# Minibinder design against a bacterial pyridoxamine 5'-phosphate oxidase family protein

A negatively charged aspartate on a surface loop marked one end of this site, and the starting minibinder surrounded it with side chains from two helices. The target was a bacterial protein of the pyridoxamine 5'-phosphate oxidase family. Every structure and effect described here was computed, not measured.

Target sequence: MMNLENYFTETKGTGIIASANREGEVNTAIFSRPHIAADGTMVFIMGDNRTHANLQANPHASFLFMEAAPGYRGSRFYLTKIAEEENDELVRELCRRCKEVNNPDSMRKRYVVYFYINKQLPLIGTEE

Starting binder: NNAPFELKGMTEKEILDELFRRLMEAAKRGASAEEMVRVYERFLEGLKGLKVSSRLERIAEYQKRDYETGKAAAFYDALKSS

Modelled complex:
């Protein structure tokens, strides 16, 4: 597999995180491409949103990434939240949208959320 | 498994994978919250003197705190389902 950090840096597409509350009520939301740390964790910047709220009680998540190219290329990732932190310096370094002028996200509380990648599957294919 | 972590020479990915391997083993044995805290403590001790990202320490301290405060039930269940 291509190095995932390079993949997400170089490959445009649409990313969706699926999460659920304690009762299993499912939510999906669009997220910017993640960063992959050297230890293999998948890292997202999140504000105070339904995804973040769900992850406080239920660490299970799925990340679907569909490449902007035709042919349904991409991957699905089974994830477990393993940590989070409020870290303004790291948010500024990693947040793809934080450098945009007039971005309202610059005024919101943000979390750096770390996920262990349990499994990676192609977007279309077997689920074994 | 109460053995010290032998992490010298490992990549950061190998180090994190070893932590989760030990956590999974402990969870499958029915380890108490106190036993899980000791796994994290031994991991943090094993990191001393290594030139690795502080992220590894922060992850372990976050998870240890969850066990110490009683919040870890969801994470513990997630480990079992992996």
């Amino acid at each position: 597999m291509m190095n995932l950090e390079n993949y997400f840096t170089e490959t445009k597409g649409t990313g969706i995180i699926a999460s659920a509350n304690r009762e299993g009520e499912v939510n999906t939301a669009i997220f910017s491409r993640p960063h992959i740390a050297a230890d293999g964790t998948m890292v997202f910047i999140m504000g105070d949103n339904r995804t973040h709220a769900n992850l406080q009680a239920n660490p299970h998540a799925s990340f679907l990434f569909m490449e902007a190219a035709p042919g349904y290329r991409g991957s699905r990732f089974y994830l477990t939240k393993i940590a989070e932190e409020e870290n303004d310096e790291l948010v500024r370094e990693l947040c793809r949208r934080c450098k945009e002028v007039n971005n309202p996200d610059s005024m919101r509380k943000r979390y750096v959320v770390y996920f262990y990648i349990n499994k990676q599957l192609p977007l279309i294919g077997t689920e074994e | 498994n109460n053995a010290p972590f032998e992490l010298k020479g490992m990549t950061e990915k190998e180090i994190l994978d070893e932590l989760f391997r030990r956590l999974m083993e402990a969870a499958k044995r029915g380890a108490s919250a106190e036993e899980m805290v000791r796994v994290y403590e031994r991991f943090l001790e094993g990191l001393k003197g290594l030139k690795v990202s502080s992220r590894l320490e922060r992850i372990a301290e976050y998870q240890k705190r969850d066990y110490e405060t009683g919040k870890a039930a969801a994470f513990y269940d997630a480990l079992k389902s992996s």

The aspartate was the target's Asp39, met by the binder's Glu12, Lys13 and Leu16 from helix 1 and Arg55 and Leu56 from helix 3. Nearby, a target strand running from Thr80 to Glu85 lay against helices 3 and 4, with its Ile82 contacting the binder's Phe20, Ile59, Tyr62, Gln63 and Phe75. Each step below was compared with its parent, the best design up to that point.

## The Asp39 loop and the Ile82 strand

Step 1 combined Lys13Asn and Ile59Trp. The binder's Lys13 had rested on the target's Asp39, and its Ile59 on Ile82 and Ala83. When these replacements entered the parent, predicted binding was greatly weakened. No reliable pose emerged. Losing a positive charge beside the aspartate could have been responsible, as could forcing a bulky indole against the strand.

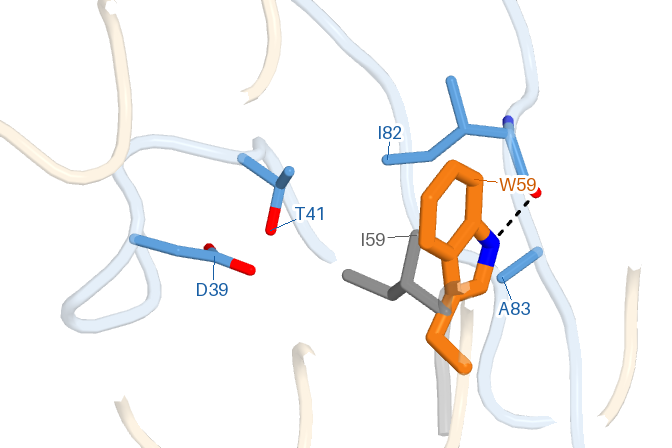
Ile59Trp near target Asp39, Thr41, Ile82 and Ala83, with the old side chain gray, the new one orange and target residues blue. Here and below, any dashes link polar atoms that lie close in one sampled model; some don't hold up in repeat predictions, and the text doesn't count them.

Step 2 paired Leu16Asp with Ala74Met. Leu16 had lain against the target's Asp39, while Ala74 only grazed its Ala57 and Pro59. The effect on predicted binding was strongly negative, and the binder could not be placed with confidence. A new carboxylate beside Asp39 would be expected to repel it, although the larger methionine may also have interfered.

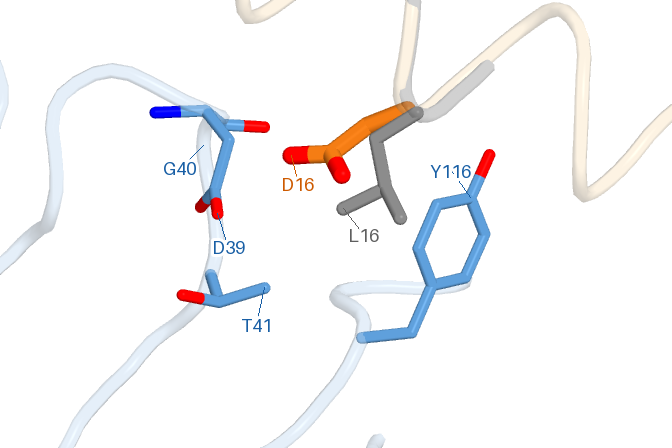
Leu16Asp laid onto the parent's pose, with target Asp39, Gly40, Thr41 and Tyr116.

Step 3 made Asp66Leu, at a helix 3 position with no consistent target contact. Under this replacement, predicted affinity fell sharply. Leu66 reached the target's Glu84, but the binder shifted. Among other changes, its Tyr40 gained a hydrogen bond to the backbone of target Ile82, while Glu12, Lys13 and Arg55 lost packing on the Asp39 loop. A nonpolar contact with a glutamate was probably poor compensation for that disturbance.

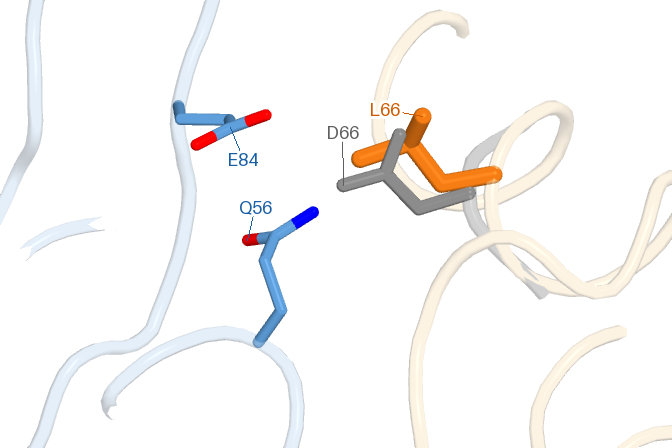
Asp66Leu with target Gln56 and Glu84, the parent laid onto the new pose.

Step 4 brought together Ile59Met and Ala78Leu. Ile59 had sat on the target's Ile82 and Ala83, and Ala78 had brushed its Pro59 and His60. The sequence containing both was predicted to bind much more loosely. Met59 kept the same partners and Leu78 met the target's Asn58 and Pro59, yet the pose moved. The binder's Tyr62 lost its hydrogen bond to Lys81 and its contact with Ile82, and Arg55 no longer packed against Asp39. Either longer side chain might have displaced the helices.

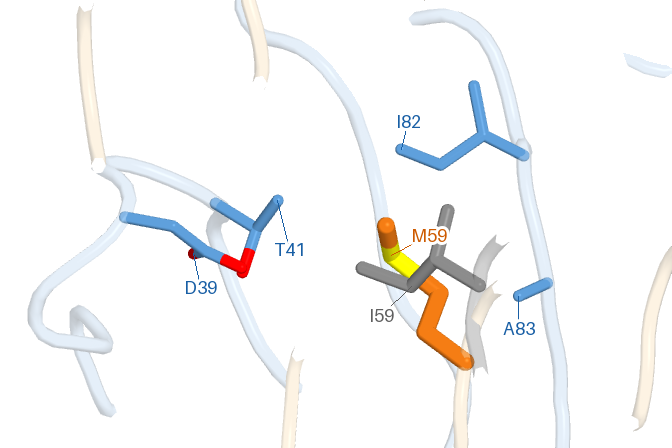
Ile59Met with target Asp39, Thr41, Ile82 and Ala83.

Step 5 combined Glu12Asp and Ser82Gln. Glu12 had touched the target's Ala38 and Asp39, despite sharing the latter's charge, and the binder's Ser82 had no lasting partner. Carrying this pair, the binder was severely impaired in predicted binding. Asp12 touched only Asp39, keeping a negative charge beside it, while Gln82 hydrogen-bonded to the target's His60. That bond apparently did not offset the losses, which included the same Tyr62 and Arg55 contacts as in step 4.

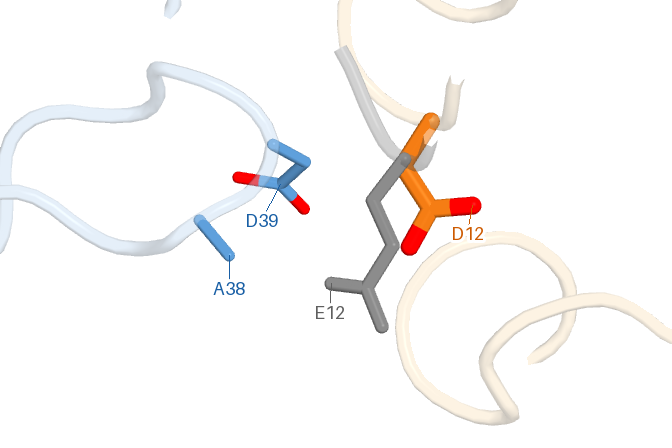
Glu12Asp beside target Ala38 and Asp39.

Step 6 made Ile59Thr, again changing the binder residue that covered the target's Ile82 and Ala83. Taken on its own, this replacement appeared to disfavor binding strongly in the prediction. In a shifted pose, Thr59 touched Ala83 and Tyr114 but not Ile82, and the bond from binder Tyr62 to Lys81 disappeared. Threonine retains isoleucine's branching but is smaller and polar. Together with the tryptophan and methionine designs, this suggested a need for a closely fitted hydrophobic side chain, though only threonine was tested alone.

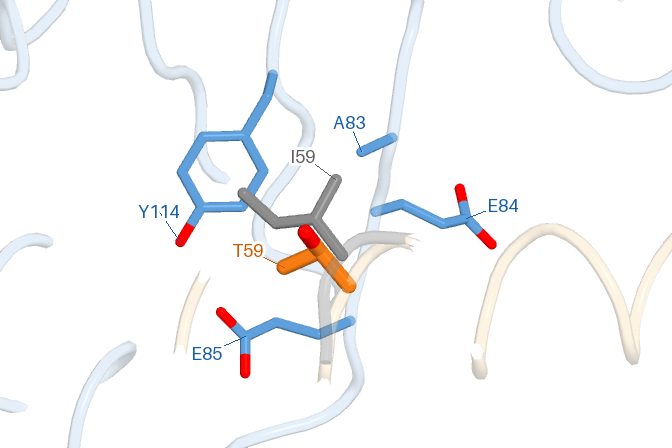
Ile59Thr with target Ala83, Glu84, Glu85 and Tyr114, the parent laid onto the new pose.

## Charged residues around Asp39 and the flanking contacts

Step 7 paired Glu12Gln, at the contact with target Ala38 and Asp39, with Ala74Gly, at the light contact with Ala57 and Pro59. When both were introduced, predicted binding was essentially unchanged. The binder moved, leaving Gln12 without a stable partner and Gly74 just reaching the target's Arg22. Lys13 and Arg55 came off Asp39, breaking the Arg55 salt bridge, while Tyr62 and Gln63 gained contacts with the target's Glu85 and Ala83. Those gains and relief of charge repulsion may have balanced the losses. The starting design remained the parent.

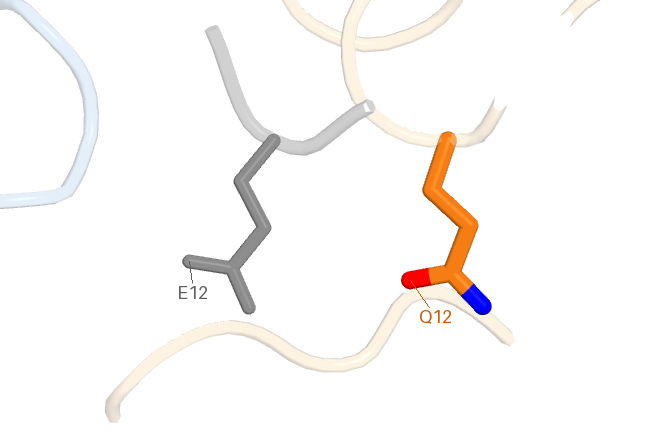
Glu12Gln, with the parent laid onto the new pose and no target residue close enough to draw.

Step 8 combined Glu12Trp and Arg55Phe. Glu12 had bordered the target's Ala38 and Asp39, while Arg55 had formed a salt bridge with Asp39 and lain against Ala37 and Tyr114. The effect on computed binding was heavily negative, with no dependable pose. Aromatic rings probably suited this charged loop poorly, bringing bulk without a countercharge, but their separate effects were unknown.

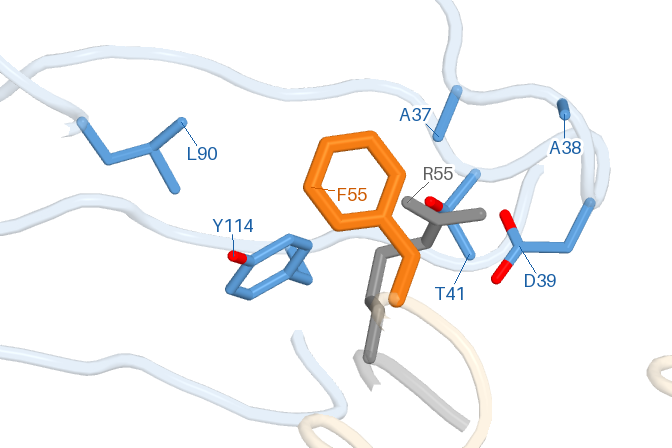
Arg55Phe among target Ala37, Ala38, Asp39, Thr41, Leu90 and Tyr114.

Step 9 made Lys13Arg, where the lysine had rested on the target's Asp39. Under this replacement, predicted affinity went down. Arg13 still touched Asp39, but the binder's Glu12 lost Ala38 and its Arg55 lost packing against Asp39. Since the charge was conserved, the broader guanidinium group may have unsettled its neighbors.

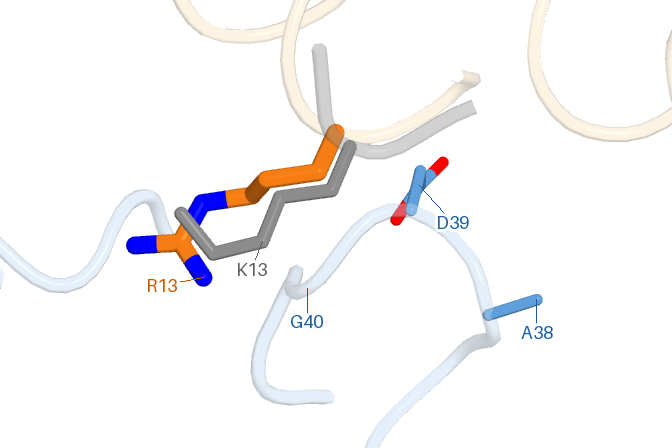
Lys13Arg beside target Ala38, Asp39 and Gly40.

Step 10 joined Leu16Arg to Asp17Met. Leu16 had contacted the target's Asp39, and Asp17 had hydrogen-bonded to its Tyr116. The resulting sequence was predicted to bind far more loosely and had no credible pose. Methionine is a poor substitute for a carboxylate as a hydrogen-bond acceptor. Designs with either charge at position 16 had now fared badly, hinting that leucine's nonpolar shape mattered, although each carried a second replacement.

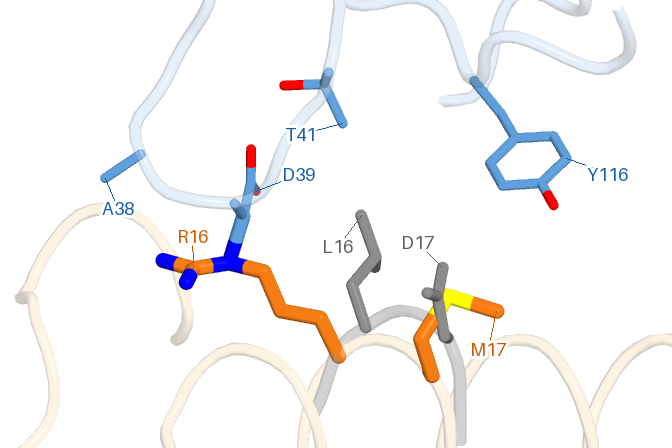
Leu16Arg and Asp17Met with target Ala38, Asp39, Thr41 and Tyr116.

Step 11 combined Asp17Arg and Ala78Leu, changing the partner of target Tyr116 and the alanine that skimmed Pro59 and His60. Carrying both, the binder was greatly impaired in predicted binding, and its position was unresolved. Loss of the Asp17 hydrogen bond would fit both this step and the previous one. However, Leu78 had also appeared in the poor design of step 4, so neither replacement could be singled out.

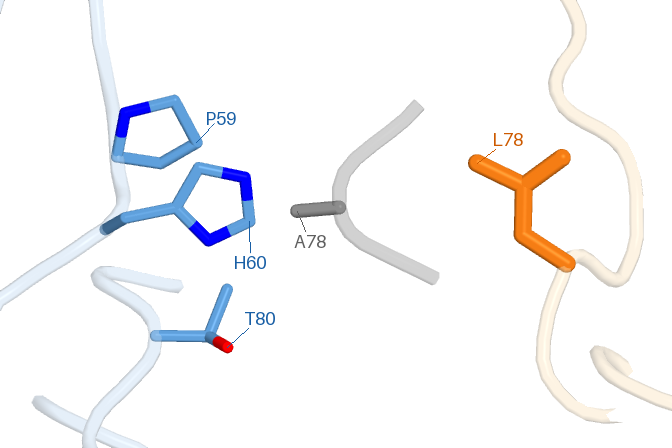
Ala78Leu laid onto the parent's pose, with target Pro59, His60 and Thr80.

Step 12 paired Glu12Arg with Arg58Pro. Glu12 had sat by the target's Ala38 and Asp39, and Arg58 had formed a salt bridge with its Glu85. Taken together, the replacements appeared to disfavor binding strongly, and the prediction gave no trustworthy pose. Proline removed the bridging charge and probably distorted helix 3, which could have hidden any benefit from a positive charge near Asp39.

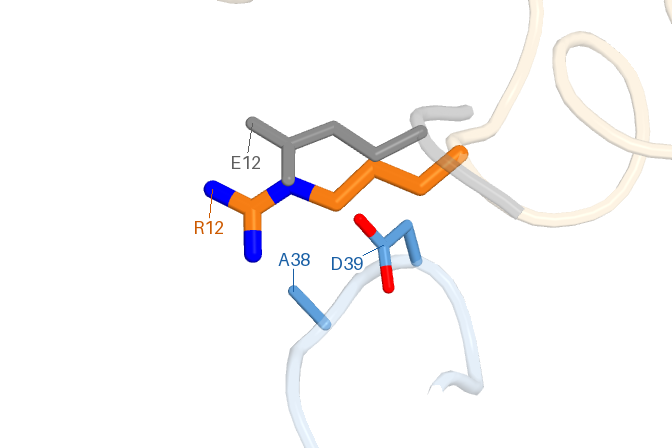
Glu12Arg laid onto the parent's pose, beside target Ala38 and Asp39.

## From Thr80 across the site to Tyr116 and Asn118

Step 13 combined Phe20Ile and Phe75Tyr. Phe20 had contacted the target's Ile82 and Tyr116, and Phe75 its Thr80 and Ile82. When the pair entered the parent, predicted binding improved, and this design became the new parent. Ile20 kept only Tyr116, while Tyr75 leaned on the target's Pro59. The contacts did not explain the gain. A smaller side chain at 20 might have eased crowding, or the tyrosine hydroxyl might have suited the interface edge, but neither was tested alone.

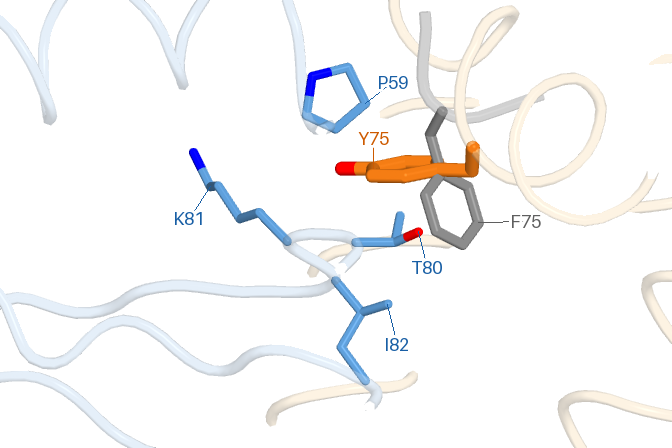
Phe75Tyr with target Pro59, Thr80, Lys81 and Ile82.

Step 14 applied Lys13Arg and Tyr75His to that parent, in which Lys13 touched the target's Asp39 and Tyr75 its Pro59. The effect on predicted binding was strongly negative. Arg13 stayed on Asp39, but His75 only brushed Pro59, Lys81 and Ile82, and the binder's Tyr62 lost its bond to Lys81 and its contact with Ala83. Lys13Arg alone had cost less in the earlier parent, so the smaller, more polar histidine ring may have added to the penalty.

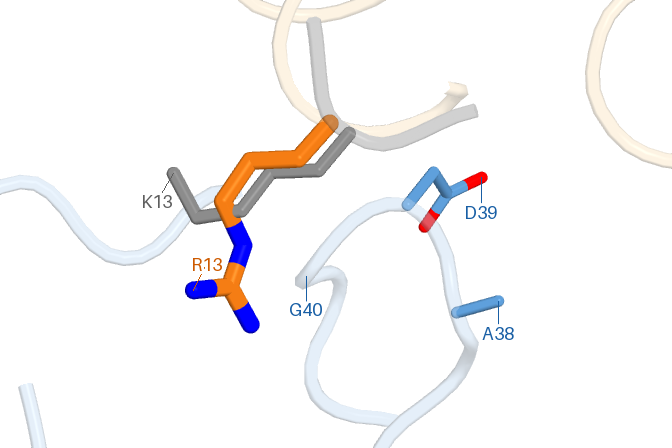
Lys13Arg in the new parent, beside target Ala38, Asp39 and Gly40.

Step 15 paired Arg55Glu with Leu79Ile. Arg55 had bridged to the target's Asp39 and touched Ala37 and Tyr114, whereas Leu79 had no regular target contact. Under these replacements, predicted affinity dropped steeply and no convincing pose remained. Turning attraction to Asp39 into repulsion was the likelier cause, although a contribution from Ile79 could not be excluded.

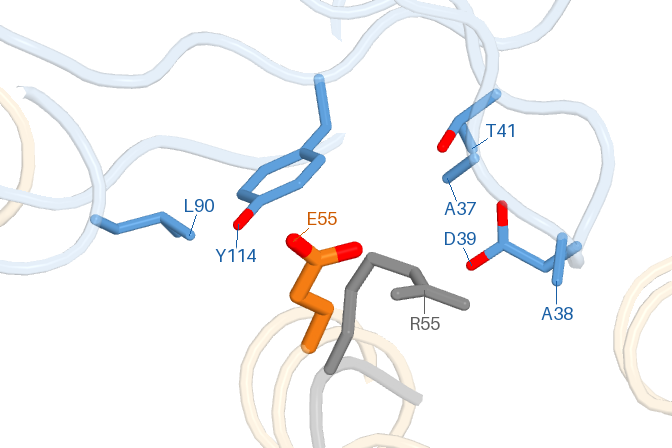
Arg55Glu laid onto the parent's pose, among target Ala37, Ala38, Asp39, Thr41, Leu90 and Tyr114.

Step 16 made Met24Arg, at a helix 1 position with no persistent target contact. The sequence containing it was predicted to bind more tightly, and the replacement was kept. Arg24 hydrogen-bonded to the target's Asn118. The binder's Tyr75 now packed against Thr80 and Ile82, while Ala74 left Pro59. Arginine's reach and hydrogen-bond donors probably let it extend the interface without disturbing the center.

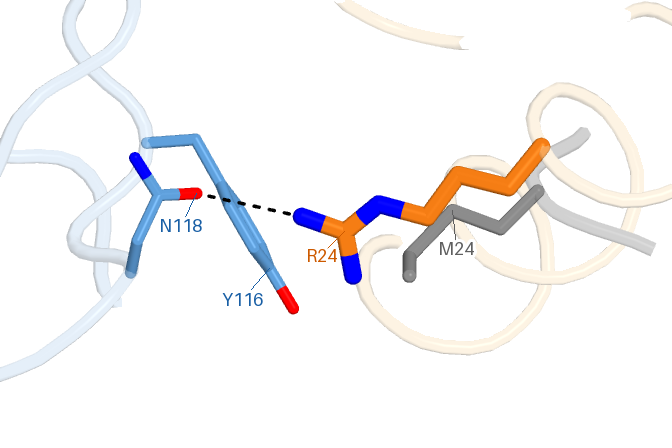
Met24Arg with target Tyr116 and Asn118.

## The whole interface

The best design carried Phe20Ile, Met24Arg and Phe75Tyr. It was predicted to bind far better than the start, with a confidently modelled interface.

Final binder: NNAPFELKGMTEKEILDELIRRLREAAKRGASAEEMVRVYERFLEGLKGLKVSSRLERIAEYQKRDYETGKAAAYYDALKSS

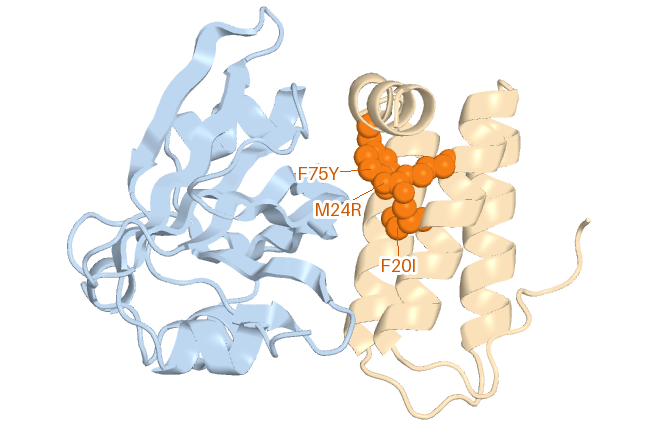
The final complex, with the target pale blue, the binder pale orange and the side chains that differ from the start as orange spheres.

Around the target's Asp39, the predictions favored Lys13 and Arg55 as positive partners, alongside nonpolar Leu16 and the untested Leu56. Along the Ile82 strand, they favored hydrophobic Ile59. The best design also kept Tyr62 bonded to Lys81, Gln63 to the Ile82 backbone and Arg58 to Glu85, although none of those binder residues was varied alone. On the flanks, the preferred design offered Asp17 and Ile20 to the target's Tyr116, the long donor Arg24 to Asn118, and aromatic Tyr75 to Thr80 and Ile82.

The clearest replacements to avoid, each predicted to weaken binding by itself, were Ile59Thr, Asp66Leu and Lys13Arg. Paired replacements also cautioned against new acids or aromatic bulk beside Asp39, removal of Asp17, proline in helix 3 and larger residues at binder positions 74 and 78. Overall, the predictions favored preserving the fit across Asp39 and Ile82 and adding polar contacts where, as at Asn118, they left that fit intact.